Mutations in a minibinder against a Thermococci GINS subunit domain-containing protein

Target, the GINS subunit domain-containing protein: MFTGKALIAVKVMKPFGDWKSGDIVLVEDWKARELWEAGVVEIVDETDKIIGEIDKVIAEERESEPLTLLPEGLYERAEFYAYYLENYVRLNPRESVDTINVKLTKLANLRKKLRDLKLIRFNKILKAVMLRPNSLELLSRLAPEERRIYLQMSKIRNEWLGDA

Starting binder: MSELERYLERLDPLERRLLLSFIRFLRSEGVRFTEREAIEGFEAHMNGKSPAESQKAFIRFLERRQ

Backbone model:
């Protein structure tokens, strides 16, 4: 579910508030979804840019033993574009088969890359739980959803081992 | 009927979806708010400054009230 943690570039297709047709504006992910589904905006497709960001982070994570810092909002932005690509056909039913196939190929690639990134970081989080449970310094390097997982696993580890 | 329910009846379908999505955003930020505060924040968000700037300012206002 979209929680406003990602800003999405949209192209205005119909006047809305102070916006004019043709404007490119940044809006919160929840607002971009509602406006796109209502036909007020088109999404500026930045999927290739997000995939490139993920590829760069994957390369950095593979070359680094400790967790690296993620670009802000990377998971949230990736989630938005997965939603966009997944729902593209429903909102563009007259679109060409070639364009639809391009979107579906992008979706599959985005999902694969995001899964690859999450698995690499999950392995590092598991090691961190074993060696440095409840580390405040490590929490600063984790995405919000990763922090929740790290703290839950640290609690389970401490309960199993009898640590406080 | 609640104040929020009466307000929703006066909105068109797109405005209703936007308000409800705005409320879900507020809940995700973990701040407490009344129905009146949500309505007032939504109207400020929709009628005023840059949406992102207005949203951040409203969250900071609610946080100071906690």
């Amino acid at each position: 579910m979209f929680t406003g943690k990602a800003l999405i570039a949209v192209k205005v297709m119909k006047p809305f508030g102070d916006w004019k047709s043709g404007d490119i504006v940044l809006v919160e992910d929840w607002k971009a979804r509602e406006l796109w589904e209502a036909g007020v905006v088109e999404i500026v497709d930045e999927t290739d840019k997000i995939i490139g960001e993920i590829d760069k982070v994957i390369a950095e994570e593979r070359e680094s033993e400790p967790l690296t810092l993620l670009p802000e909002g990377l998971y949230e932005r990736a989630e938005f574009y997965a939603y966009y690509l997944e729902n593209y056909v429903r909102l563009n039913p007259r679109e060409s088969v070639d364009t639809i196939n391009v979107k579906l190929t992008k979706l599959a690639n985005l999902r694969k890359k995001l899964r690859d990134l999450k698995l690499i970081r999950f392995n590092k989080i598991l090691k961190a739980v074993m060696l440095r449970p409840n580390s405040l310094e490590l929490l600063s390097r984790l995405a919000p959803e990763e922090r929740r997982i790290y703290l839950q696993m640290s609690k389970i580890r401490n309960e199993w081992l009898g640590d406080a | 009927m609640s104040e929020l329910e009466r307000y929703l009846e006066r909105l068109d379908p797109l405005e209703r979806r936007l308000l409800l999505s705005f409320i879900r955003f507020l809940r995700s930020e973990g701040v407490r708010f009344t129905e009146r505060e949500a309505i007032e924040g939504f109207e400020a968000h929709m009628n005023g400054k840059s949406p992102a700037e207005s949203q951040k300012a409203f969250i900071r206002f609610l946080e100071r009230r906690q």

Every structure and effect reported here comes from computer modelling of the interface, and none is measured.

1. The starting binder, which the model cannot place reliably on the target, is the first template (the best design so far). L18Y in its helix 2 and Q55K in its helix 4 are together expected to reduce affinity. The variant has no reliable placement either, so contacts offer no explanation. The template stands.

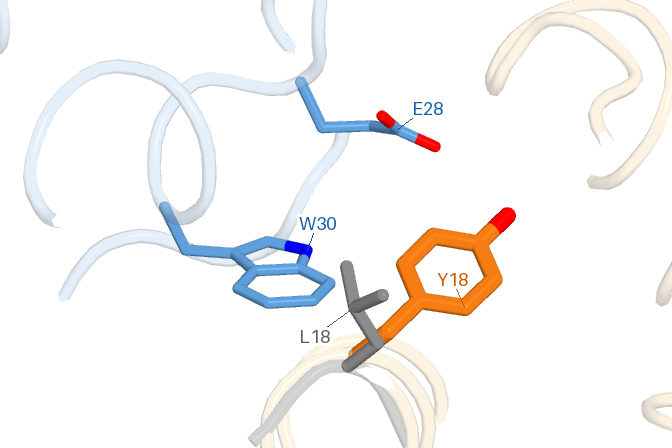
L18Y near target E28 and W30, with the old binder overlaid on the new pose, the old side chain gray, the new one orange and target residues blue. These views use one predicted model apiece and draw its polar contacts as dashes; the description keeps to bonds found in a majority of the models.

2. E29R reverses a charge in helix 2, where the glutamate has no assignable contacts. The variant is predicted to bind more tightly and becomes the template. It now docks in a defined way, with R29 near target K5. Both are positively charged, so this pairing does not explain the gain.

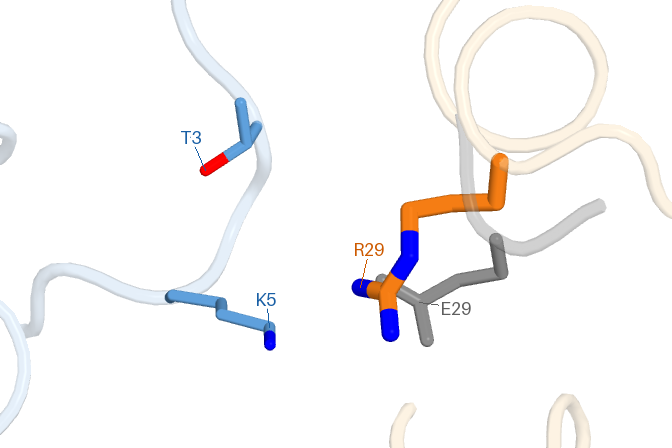
E29R with target T3 and K5.

3. L18Q, H45M and Q55T alter helices 2, 3 and 4. L18 rests against target F16, K31 and E34, H45 lies on target W30, and Q55 hydrogen-bonds to target E28 and W30. Much weaker binding is predicted, and the set is discarded. The docking becomes uncertain. Polar glutamine may suit the partly nonpolar site of L18 poorly, but any of the mutations could be responsible.

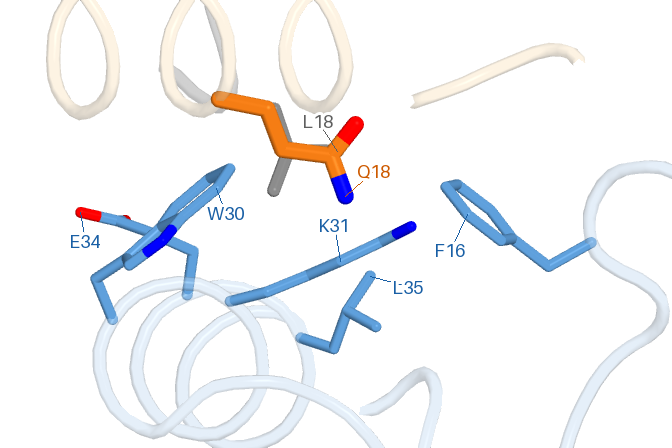
L18Q overlaid on the template's pose, with target F16, W30, K31, E34 and L35.

4. P51S replaces a helix 4 proline that only grazes target E28 and K31. The mutation is expected to reduce affinity, and the template keeps P51. No dependable pose remains. The slight contacts hardly account for this, though the rigid ring may help shape the helix in this template.

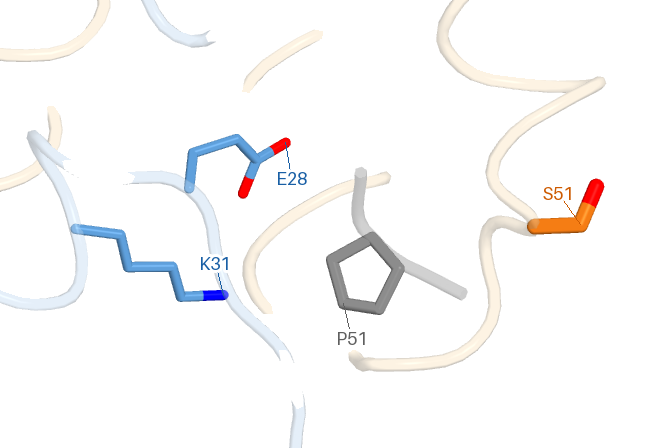
P51S overlaid on the template's pose, with target E28 and K31.

5. H45K puts lysine in place of the helix 3 histidine that lies on target W30. This variant is predicted to bind more weakly and is dropped. Its position on the target is unresolved. A long, positive side chain may be unwelcome so near target K31.

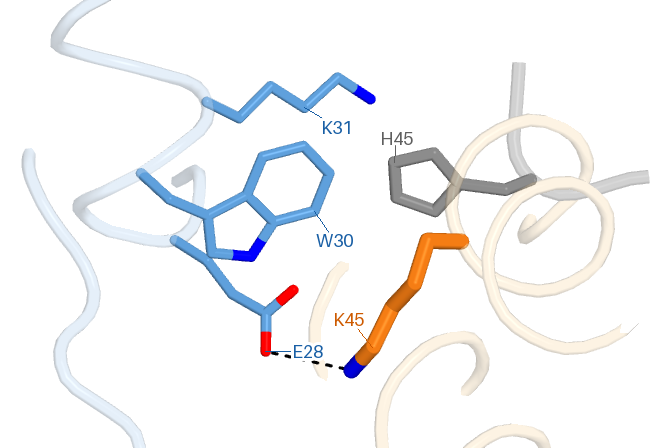
H45K with target E28, W30 and K31.

6. L18F, R29A and A52V are combined. L18 contacts target F16, K31 and E34, R29 is near target K5, and A52 in helix 4 brushes target L7 and E28. The combination is expected to reduce affinity sharply and is not kept. The model finds no settled arrangement. Extra bulk at 18 or 52 and loss of the arginine are all plausible causes.

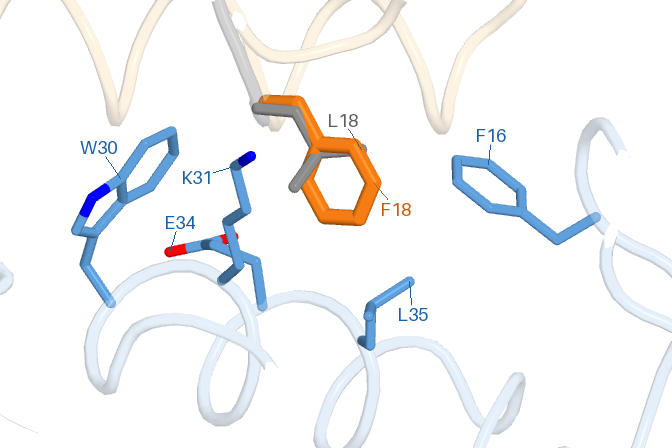
L18F with target F16, W30, K31, E34 and L35.

7. F25S removes a helix 2 ring that presses on target T3, G4 and W30, while S54A changes a helix 4 residue with no consistent target contact. The variant is predicted to bind much more tightly and becomes the template. S25 still touches T3 and W30, A54 makes no regular contact, and binder R29 gains a hydrogen bond to the backbone of target T3. The smaller residue at 25 may let the helix settle against the target's N-terminal loop.

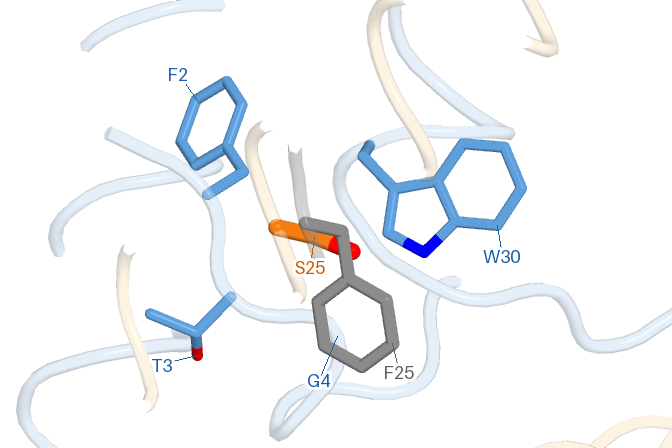
F25S with target F2, T3, G4 and W30.

8. R29K and M46H replace the arginine that bonds to the target T3 backbone and leans on K5, and a helix 3 methionine lying against target F16 and K31. A large reduction in affinity is expected, so neither is kept. The binder shifts: K29 finds no lasting partner, H46 only skims K31, and binder S25 leaves T3. Lysine may be unable to reproduce arginine's hydrogen bonding, or histidine the flexible packing of methionine.

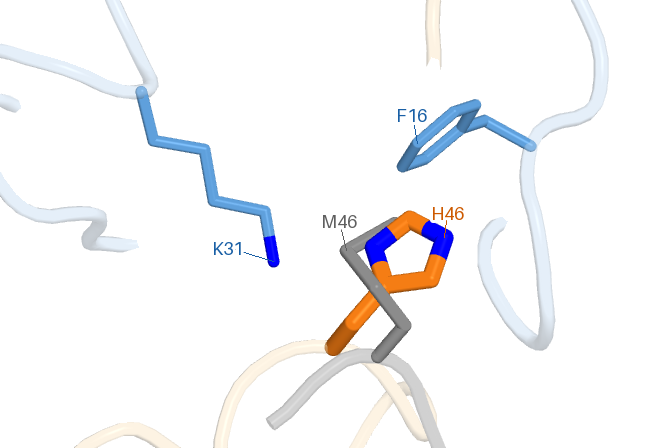
M46H with target F16 and K31.

9. A54S restores the original serine at a position with no regular target contact. Predicted affinity is essentially unchanged, and the template retains A54. The serine also stays clear of the target. This reversal points to F25S as the source of the gain in variant 7.

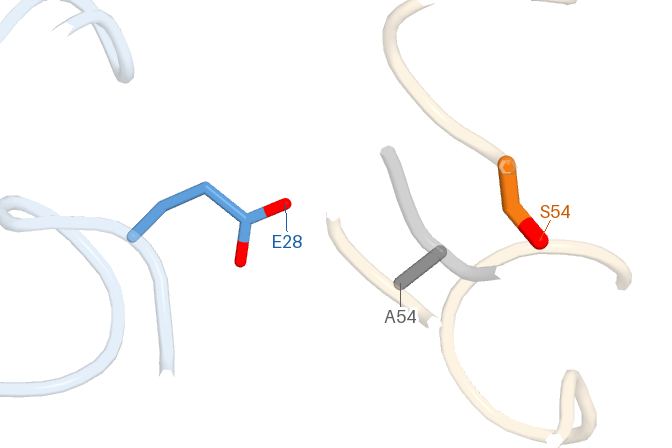
A54S with target E28.

10. H45N exchanges the histidine on target W30 for a smaller amide. The mutation is expected to enhance affinity and enters the template. N45 keeps the W30 contact and hydrogen-bonds to target E28 and K31, with its backbone also bonding to K31, although binder M46 loses target F16. A neutral amide both donates and accepts hydrogen bonds, which probably suits these oppositely charged neighbours better than lysine does.

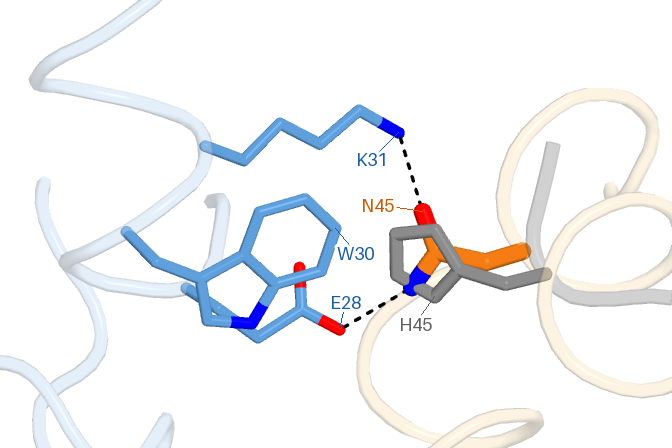
H45N with target E28, W30 and K31.

11. V31L, P51S and Q55S are made together. Binder V31 sits in a loop without steady target contact, P51 grazes target E28 and K31, and Q55 rests on E28. Tighter binding is predicted, and all three join the template. S51 and S55 each hydrogen-bond to E28, binder L31 has no regular partner, and N45 loses its backbone bond to target K31. Hydroxyls around the carboxylate are a plausible benefit, but no mutation is isolated. P51S alone was unfavorable in variant 4, so its effect appears to depend on context.

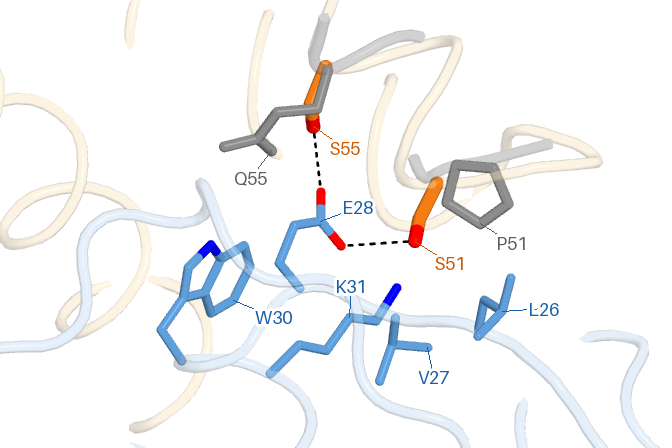
P51S and Q55S with target L26, V27, E28, W30 and K31.

12. R17K and S25D both fall in helix 2, where R17 forms salt bridges with target E34 and E37, and S25 touches target T3 and W30. The pair is predicted to bind more weakly and is set aside. K17 loses the salt bridges and scarcely reaches E34. D25 keeps the serine's contacts and bonds to the backbone of target G4, while binder R29 comes off target K5. The lost salt bridges may outweigh the new bond, though the aspartate could carry its own cost.

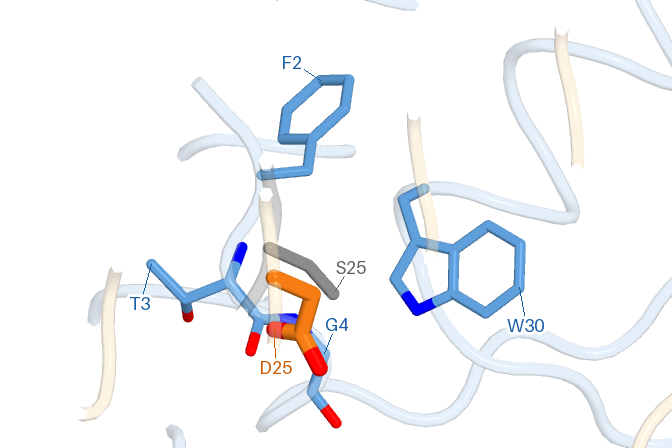
S25D with target F2, T3, G4 and W30.

13. A52P replaces the helix 4 alanine that sits against target L7. It is expected to reduce affinity, so A52 stays. Proline keeps the L7 contact and binder S50 gains a hydrogen bond to target K31, but S51 loses its bond to target E28 and N45 leaves target W30. The constrained backbone probably displaces these nearby residues.

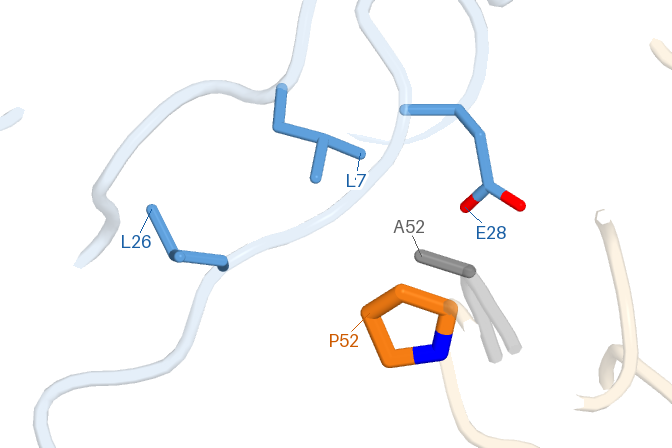
A52P with target L7, L26 and E28.

14. S21M and M46Q replace a helix 2 serine that touches target W30 and hydrogen-bonds to E34, and the methionine lying on target W30 and K31. The prediction is weaker binding, and the template is retained. M21 touches W30 and E34 without the hydrogen bond, while Q46 trades its packing for a bond to K31. Binder R29 moves from target T3 and K5 to the G4 backbone, and S51 releases target E28. New contacts from binder R24 and S28 to target M1 and T3, respectively, apparently do not compensate.

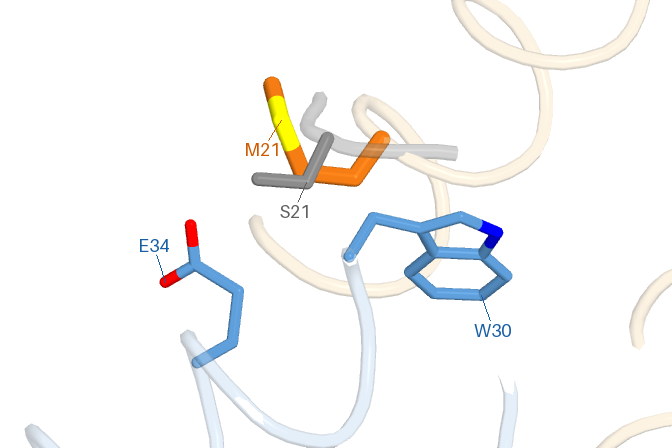
S21M with target W30 and E34.

15. F22I substitutes a branched aliphatic side chain for the helix 2 ring that meets target W30. The variant is predicted to bind far more weakly and is rejected. It has no well-defined pose. Nonpolar character alone seems insufficient here, and the flat ring may be needed to fit the tryptophan or to support the binder's own fold.

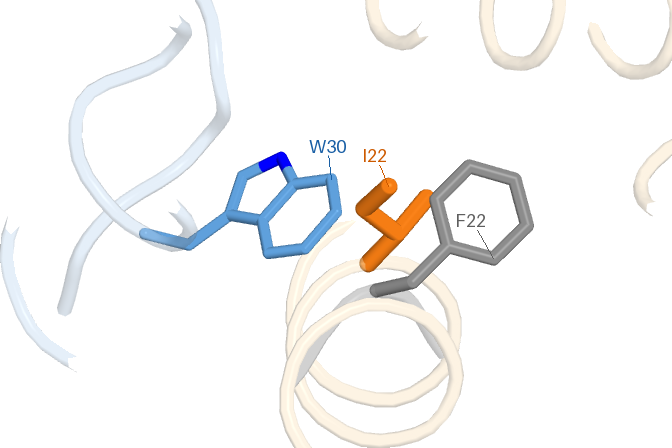
F22I overlaid on the template's pose, with target W30.

16. R17Y, S25E and R29K run along helix 2. The original residues supply, in turn, salt bridges to target E34 and E37, contact with target T3 and W30, and a bond to the T3 backbone. These mutations are expected to reduce affinity greatly, and none is carried forward. The binder can no longer be placed with confidence. Removing both arginines while enlarging residue 25 may disturb the helix along its length, though the effects cannot be separated.

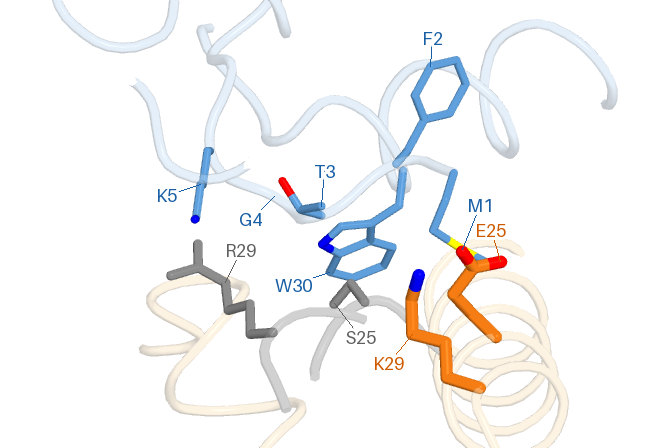
S25E and R29K overlaid on the template's pose, with target M1 to K5 and W30.

17. L18Y, S21D and S25M also lie in helix 2. L18 nestles among target F16, W30, K31, E34 and L35, S21 bonds to target E34, and S25 touches target T3 and W30. Predicted affinity falls steeply, leaving the template in place. The docking is again uncertain. Aspartate would face the like-charged E34, and tyrosine and methionine may crowd their sites.

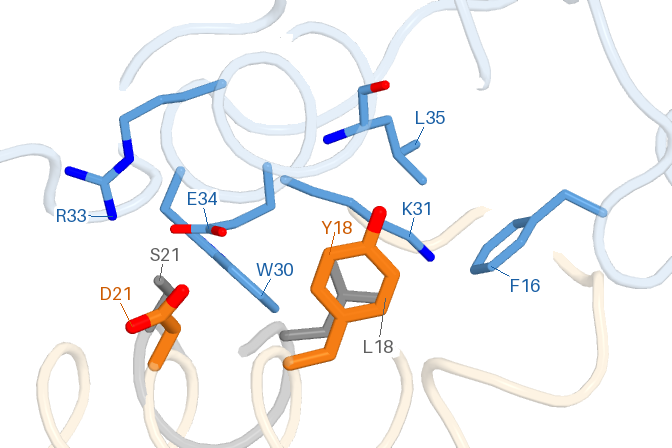
L18Y and S21D with target F16, W30, K31, R33, E34 and L35.

18. R29E returns the original glutamate to the position where arginine bonds to the target T3 backbone and rests on K5. The reversal is predicted to bind more weakly, and R29 stays. E29 does form a salt bridge with K5, but the backbone bond is gone. In line with variant 2, arginine's reach and hydrogen-bond donors seem to matter more here than matching charges.

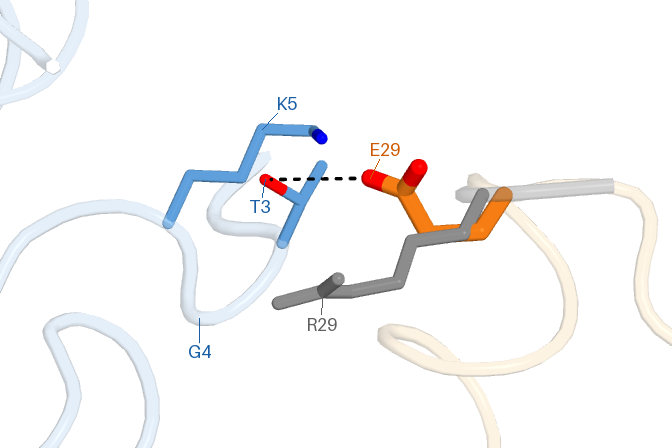
R29E with target T3, G4 and K5.

19. E63R reverses a charge late in helix 4, where the glutamate has no persistent target contact. No appreciable effect on affinity is expected, and the template keeps E63. The arginine likewise finds no partner, probably because the position is too far from the interface.

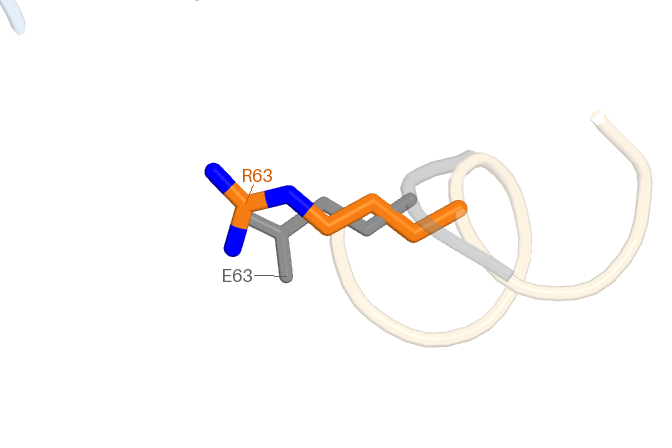
E63R, with no target residue close enough to be drawn.

The best design is variant 11, which carries F25S, E29R, V31L, H45N, P51S, S54A and Q55S. It has a confidently modelled interface and is predicted to bind much more tightly than the starting binder.

Final binder: MSELERYLERLDPLERRLLLSFIRSLRSRGLRFTEREAIEGFEANMNGKSSAEASKAFIRFLERRQ

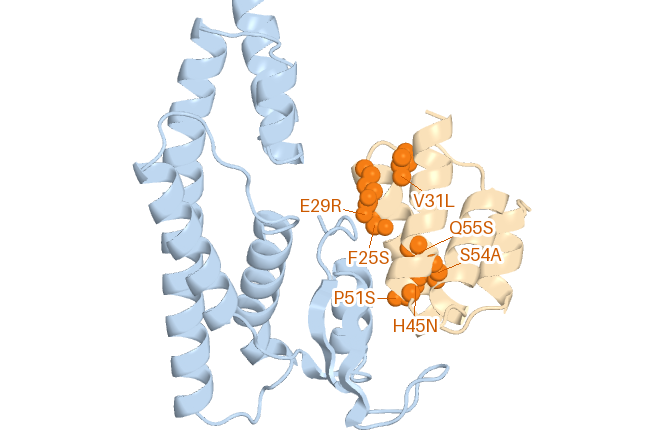
The whole final complex, with the target pale blue, the binder pale orange and side chains that differ from the start as orange spheres.

The predictions favor a binder that surrounds target W30 and the neighbouring F16 and L35 with nonpolar side chains. Binder L14, L18, F22 and M46 provide this packing, with the aromatic ring at 22 the most directly supported. Along the same helix 2, they favor a small residue at 25 and arginine at 29 to meet the backbone of the target's N-terminal loop. Arginine at 17, facing target E34 and E37, and serine at 21, bonding to E34, also appear useful, although they are changed only in combinations.

Around target E28 and K31, the modelled preference is for short, neutral hydrogen-bonding groups: asparagine at binder position 45 and, in that setting, serines at 51 and 55. Alanine at 52 suits target L7, while the substitutions tried at 54 and 63 make little difference.

The predictions argue against isoleucine at 22, phenylalanine at 25, glutamate at 29, lysine at 45 and proline at 52. Replacing L18 or M46, or exchanging an interface arginine for lysine, also looks unfavorable, though only on evidence from combined mutations.